# Side-chain requirements of a minibinder for the Rqh1 HRDC domain

The binder covered a mainly helical surface on the HRDC domain of hus2/rqh1, an ATP-dependent DNA helicase from Schizosaccharomyces pombe. This surface combined aliphatic side chains with amides and charged groups.

Target sequence: IDVMTRCLKDLKLLRSNLMAIDDSRVSSYFTDSVLLSMAKKLPRNVKELKEIHGVSNEKAVNLGPKFLQVIQKFIDEKEQN

Starting minibinder of 77 residues: SEEEEEEIEELKNEVIRSVVNTLAGNVEAARRLRKEAMRLAKRLAKKYPRRRKRRLRVLRRVLRQNGPEDDEEDEED

Structure prediction before any mutation:
């Protein structure tokens, strides 16, 4: 199972948990297309996250850090090989 | 009430931190955050049994689903 597939799975799990916790439904979340792009590009920080098509500045700042923390795990895994 | 909402929001933030650390592979941090969040959730469930039962149940479910310790028994609804 490759890194991209495992990363996408975890990013979808994070989104699902955040959506379950958010009772108000005021927040929108990253789409499947955006999450796939994150899994492919493995952005390291908010600046790189903003460069992904479909990522607003607001979401990159407000939601991004949580997703970046998960993504960093996979970056570290790749760099250890 | 305002007080109740603030306390539930604090729990929500702790649950979120636990989930993020779990998925980020921060095993020790995730364990500590989950344990603390579970204790807070139980305390709030006793303090506000009628008003926040659904929200507290969702938060407790998220903690159970994302924790390595799935043997917290006795608290089902």
């Amino acid at each position: 199972i490759d890194v991209m597939t495992r990363c996408l799975k975890d990013l979808k799990l994070l989104r699902s948990n955040l959506m379950a916790i958010d009772d108000s439904r005021v927040s929108s979340y990253f789409t499947d297309s955006v999450l796939l792009s994150m899994a492919k590009k493995l952005p390291r920080n908010v600046k790189e996250l903003k460069e992904i098509h479909g990522v607003s500045n607001e979401k990159a700042v407000n939601l991004g850090p949580k997703f970046l923390q998960v993504i960093q795990k996979f970056i570290d895994e790749k760099e250890q090989n | 009430s305002e007080e109740e909402e603030e306390e539930i929001e604090e729990l929500k933030n702790e649950v979120i931190r636990s989930v993020v650390n779990t998925l980020a592979g921060n095993v020790e941090a995730a364990r500590r955050l989950r344990k603390e969040a579970m204790r807070l959730a139980k305390r709030l469930a006793k303090k506000y049994p009628r008003r926040r039962k659904r929200r507290l149940r969702v938060l407790r479910r998220v903690l159970r689903q994302n924790g390595p310790e799935d043997d917290e028994e006795d608290e089902e609804d």

Initially, binder helix 1 lay across the site, with L23 against target L13, L14 and V70. Helix 3 met target I21 and D23, and binder N66, in the following loop, hydrogen-bonded to target N17. All structures were computed, and effects on binding were predicted from them rather than measured.

Each variant was made from the template, the best design at that point. Substitutions always refer to the binder, and target residues are marked as such.

## Helix 1 and the positions outside the interface

V19I/T22L/L23I scored slightly above the starting design and became the template. I23 retained leucine's hydrophobic partners and backbone hydrogen bond to target K73, while also reaching target D10. I19 still rested against target N17, residue 22 made no lasting contact, and binder N21 gained a hydrogen bond to target Q69. The small gain could not be assigned to one substitution.

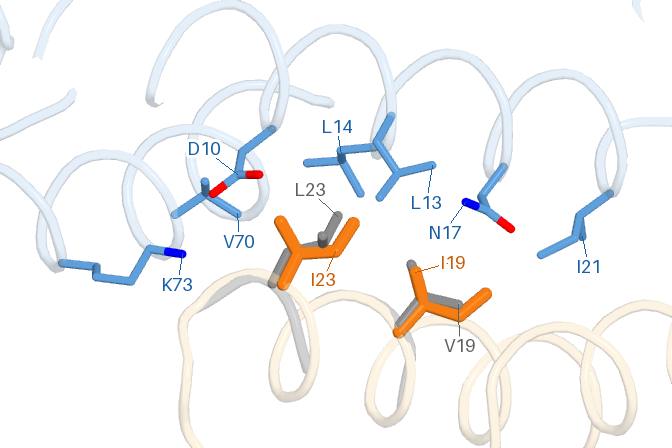
L23I and V19I near target L13, L14, N17 and V70, with old side chains gray, new ones orange and target residues blue. Each close-up shows one of several predicted models, with close polar atoms joined by dashes; the text counts only contacts that most of the models share.

L33E/R52Q/E72F was predicted to strengthen binding and was carried forward. None of these positions touched the target consistently before or after substitution, so the contacts did not explain the improvement.

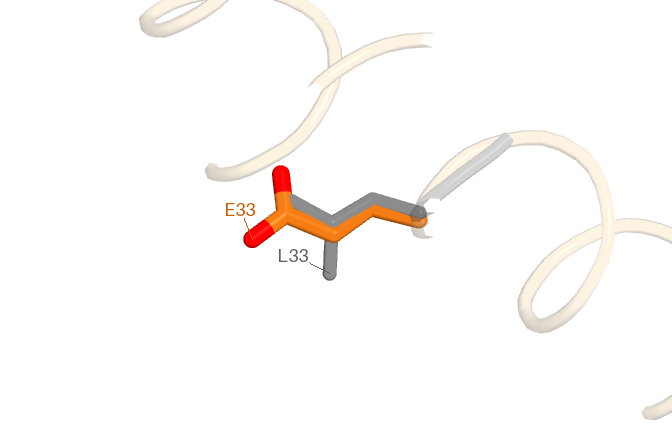
L33E, with no target residue near enough to be drawn.

## Position 23 and the flanking contacts

With I23E/V58Q/V62F, predicted affinity fell sharply. The binder shifted, and E23 left the aliphatic patch to form a salt bridge with target R6, close to the like charges of target D10 and E77. Residue 62 moved from target I21 to target L13, S16 and N17, while Q58 made no stable contact. The cost of burying a carboxylate and the bulk of phenylalanine may both have driven the rearrangement.

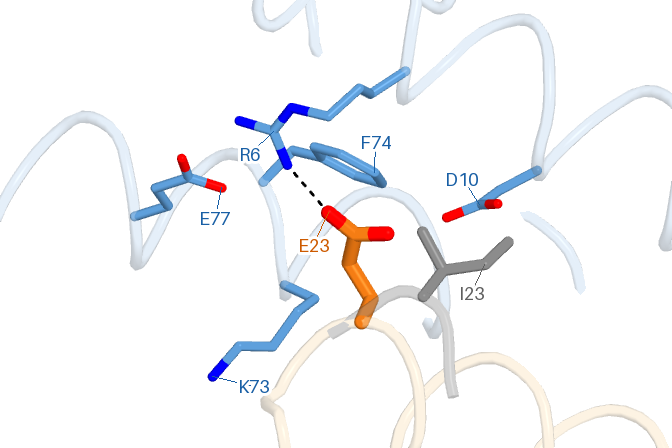
I23E with target R6, D10, K73, F74 and E77, the old binder superimposed on the new pose.

I8L/I23L scored level with the template and was not retained. Leucine reproduced the contacts of isoleucine at position 23, and residue 8 stayed off the interface. The salt bridge from binder K12 to target D23 and the hydrogen bond from binder N21 to target Q69 disappeared, suggesting that neither was essential.

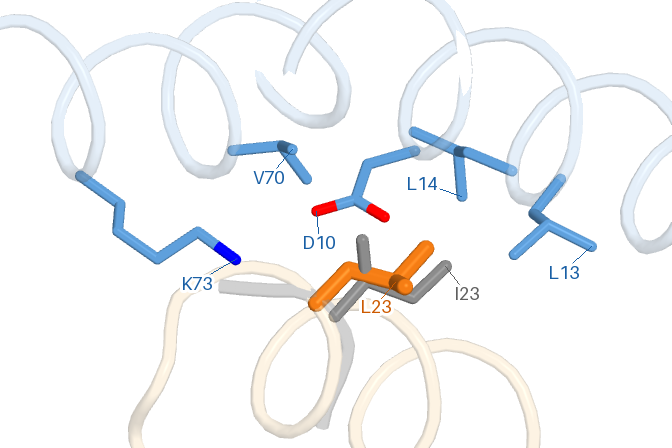
I23L among target D10, L13, L14, V70 and K73.

A24S/R55L/N66A was predicted to weaken binding. S24 remained against target Q69, but L55 could not preserve arginine's salt bridge to target D23, nor A66 the hydrogen bond to target N17. Binder R57 and R61 took over those partners, apparently without compensating fully, while binder L59 and V62 lost contact with target I21.

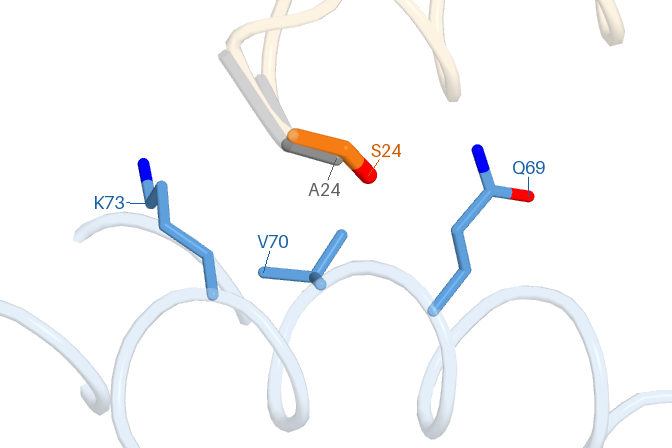
A24S beside target Q69, V70 and K73.

I23S/A24Q/R55K scored far below the template. S23 kept the backbone hydrogen bond to target K73 but lost all of isoleucine's packing. Q24 added a hydrogen bond to the backbone of target Q69, whereas K55 only grazed target D23, which paired with binder R54 instead. Uncovering the aliphatic patch was a plausible cause, although it was not tested alone.

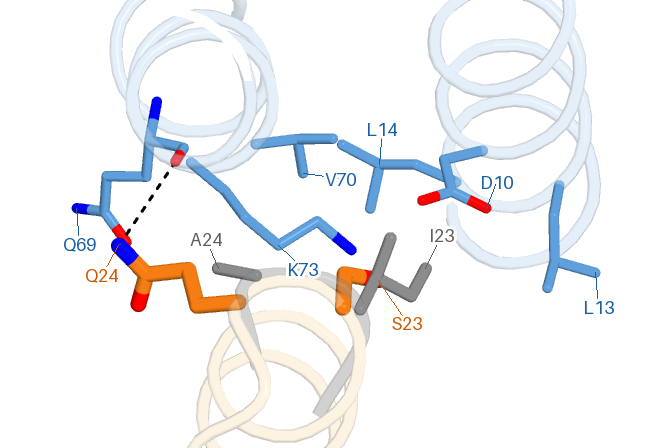
I23S and A24Q with target L13, L14, Q69, V70 and K73.

For K12Y/I23D/R55G, predicted affinity dropped steeply. No reliable binding arrangement emerged, so new contacts could not be assigned. Chemically, the variant removed the cationic partners of target D23 and put a carboxylate where isoleucine had covered hydrophobic residues.

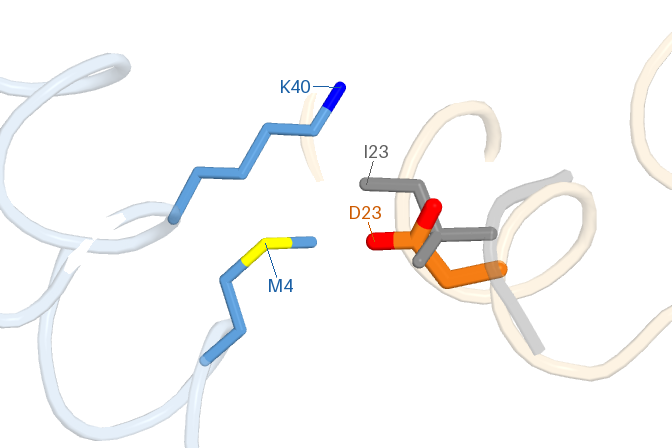
I23D with target M4 and K40, the old binder superimposed on the new pose.

V20S/N21Y/R55H was predicted to weaken binding greatly. S20 still touched target K66 but exchanged packing against target Q69 for a backbone hydrogen bond, while Y21 leaned on that glutamine instead of hydrogen-bonding to it. H55 lost the salt bridge to target D23, and binder N66 released target N17. The penalty may therefore have arisen at several sites.

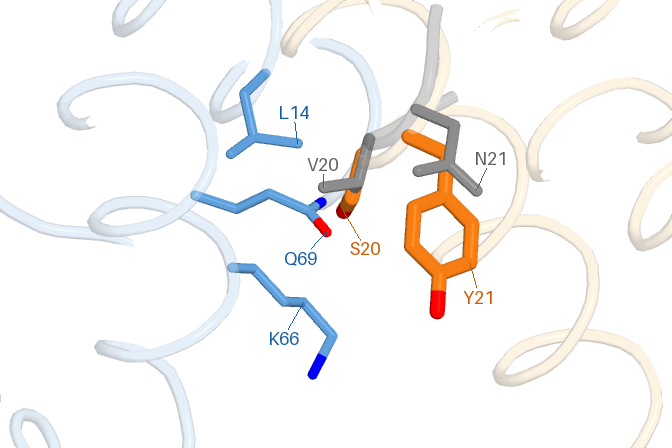
V20S and N21Y near target L14, K66 and Q69.

I23T/A24S/V62A scored below the template. T23 reached target D10 and V70 but no longer target L13 and L14. S24 gained a hydrogen bond to target Q69, and A62 still touched target I21. Threonine is branched like isoleucine but smaller and more polar, and probably covered the patch less well.

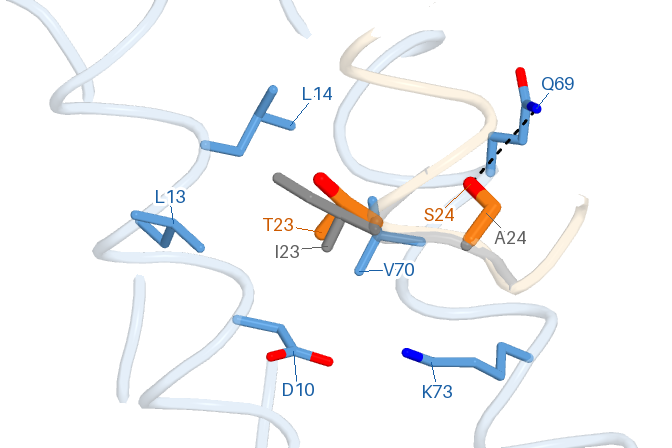
I23T and A24S with target D10, L13, L14, Q69 and V70.

Predicted affinity rose slightly with I23L/Q52L, which became the template. The restored L23 kept the same partners as isoleucine, binder N21 lost its hydrogen bond to target Q69, and loop residue 52 remained without a stable contact. Because I23L had been neutral alongside I8L, Q52L may have contributed, but the contacts offered no mechanism.

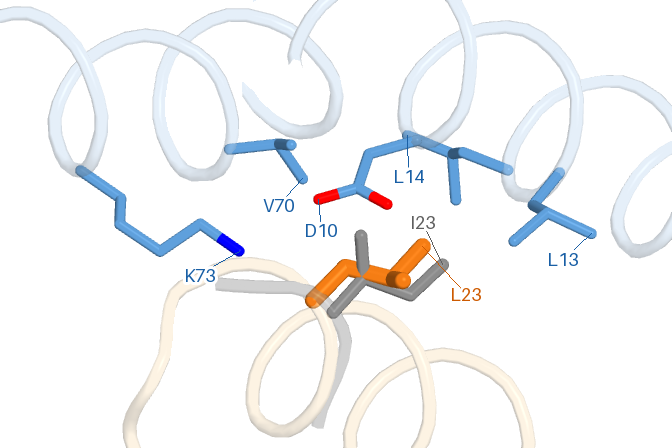
I23L against target D10, L13, L14, V70 and K73.

## The helix 1 face along target N17, K66 and Q69

N13R/I16T/I19V left predicted affinity essentially unchanged and was not adopted. T16 gave up target L18 but kept target K66, V19 still met target N17, and residue 13 stayed clear of the target. This stretch appeared to tolerate somewhat smaller side chains.

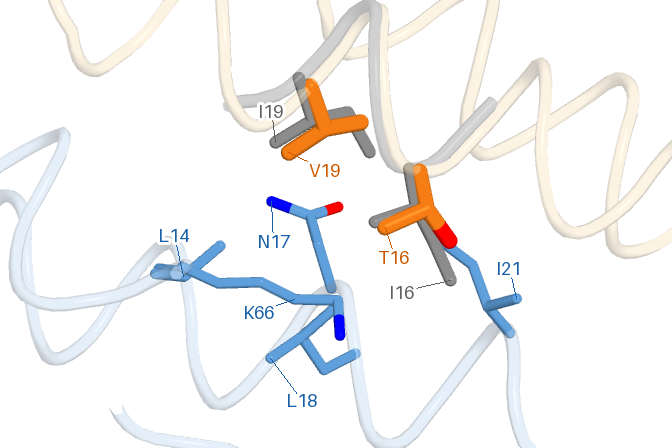
I16T and I19V near target N17, L18, I21 and K66.

I19V/D71E/D74E scored on a par with the template, which was kept. Valine again preserved the contact with target N17, and both acidic replacements lay outside the interface. Binder L23 lost target D10 and binder V58 gained target A20, with no evident net effect.

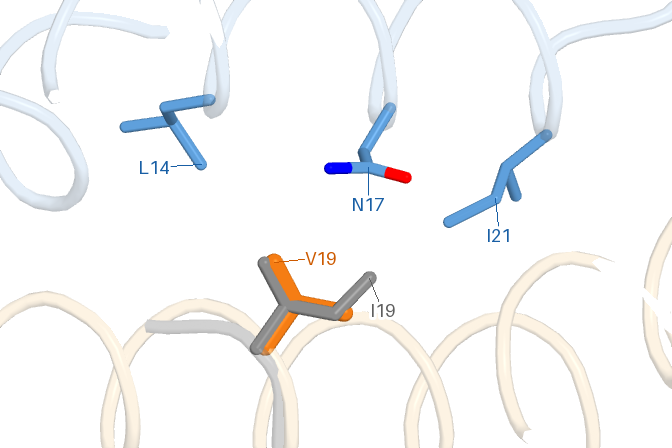
I19V beside target L14, N17 and I21.

With V15L/N21S/A24F, predicted affinity fell substantially. L15 maintained contact with target I21, S21 lost a marginal contact with target Q69, and F24 extended from that glutamine to target K73. Meanwhile, binder K12 lost target I21 and D23, and binder V20 lost target K66. The large ring may have altered how helix 1 was seated, although its effect was not isolated.

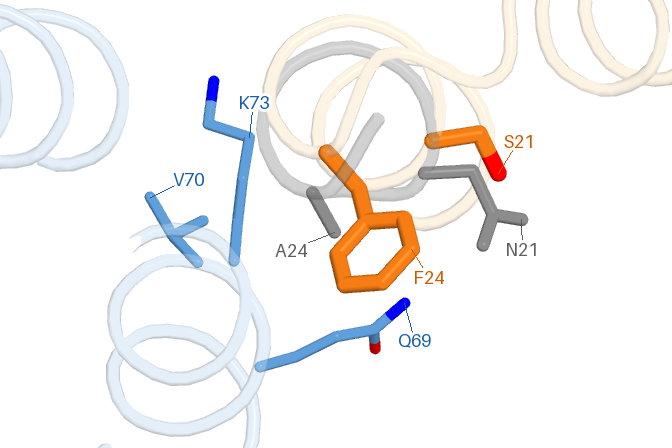
A24F and N21S with target Q69, V70 and K73.

V20T/L23T/E36R was predicted to weaken binding. T20 retained target K66 but lost target Q69, and T23 again failed to reach target L13 and L14. Residue 36 had no persistent partner on the target. Both variants carrying T23 thus lost the same packing and scored lower, consistent with a need for a larger aliphatic side chain.

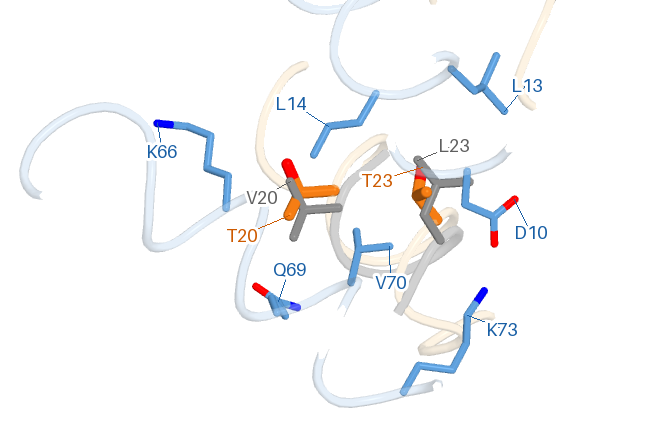
L23T and V20T near target L13, L14, K66, Q69 and V70.

I16T/E33A/K42R made no appreciable difference to predicted binding and was not carried forward. T16 once more kept target K66 while losing target L18, and binder L23 lost target D10, suggesting that both lost contacts were dispensable. Neither helix 2 position engaged the target.

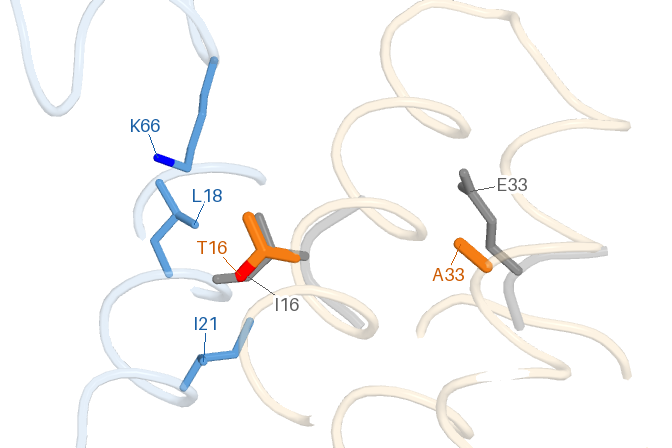
I16T and E33A with target L18, I21 and K66.

V20Y/V62H scored far below the template. The binder could not be placed with confidence, leaving its new contacts unknown. V20 had fitted against target K66 and Q69, and V62 against target I21, so larger rings may have been difficult to accommodate at either site.

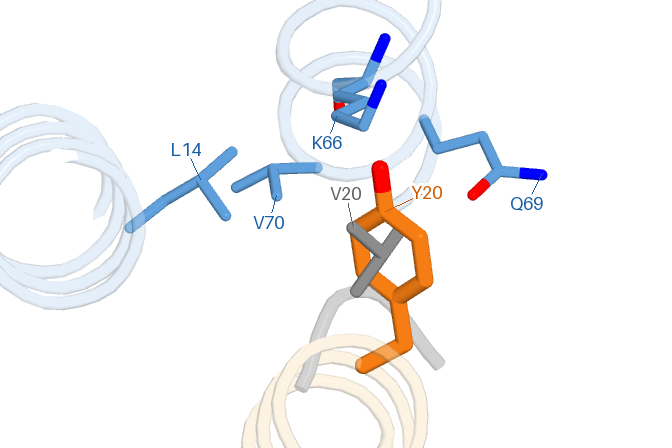
V20Y with target L14, K66, Q69 and V70.

I19V/A29K/A30D produced a large fall in predicted affinity. V19 still contacted target N17, but binder N66 lost its hydrogen bond to that residue, and binder K12 left target D23 and approached the like charge of target R25. Since I19V had been tolerated twice, the new charges in helix 2 were the likelier cause. Neither touched the target steadily, so any effect was presumably indirect, perhaps through helix packing.

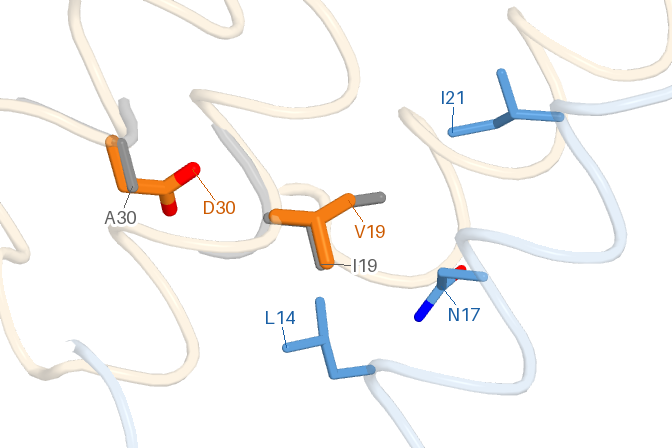
I19V and A30D, with target L14, N17 and I21.

## The interface as a whole

The best design was the template established by I23L/Q52L. It differed from the start by V19I/T22L/L33E/R52L/E72F and scored far above it. Of these positions, only 19 contacted the target in the confidently predicted complex, so direct contacts left much of the gain unexplained.

Final sequence: SEEEEEEIEELKNEVIRSIVNLLAGNVEAARRERKEAMRLAKRLAKKYPRRLKRRLRVLRRVLRQNGPEDDFEDEED

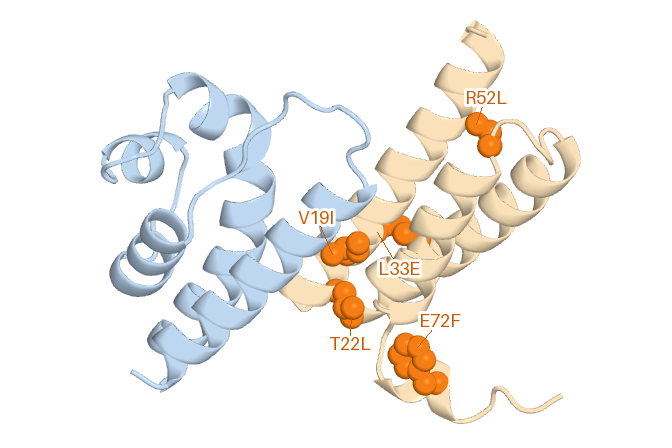
The final complex, with the target pale blue, the binder pale orange and side chains that differ from the start as orange spheres.

The predictions favored leucine or isoleucine at binder position 23, covering target L13, L14 and V70 while the backbone hydrogen-bonded to target K73. Beside it, they favored compact nonpolar residues: valine at 20 against target K66 and Q69, and alanine at 24 against target Q69. Position 19 accepted isoleucine or valine, and position 16 isoleucine or threonine.

Elsewhere, the preferred interface surrounded target I21 with binder K12, V15, L59 and V62, paired binder R55 and, less critically, K12 with target D23, and offered the binder N66 amide to target N17. Although the evidence came from combined substitutions, the predictions argued against small polar or acidic residues at 23, polar residues at 20, rings at 20, 24 or 62, replacement of R55 or N66, and charges in place of the alanines at 29 and 30.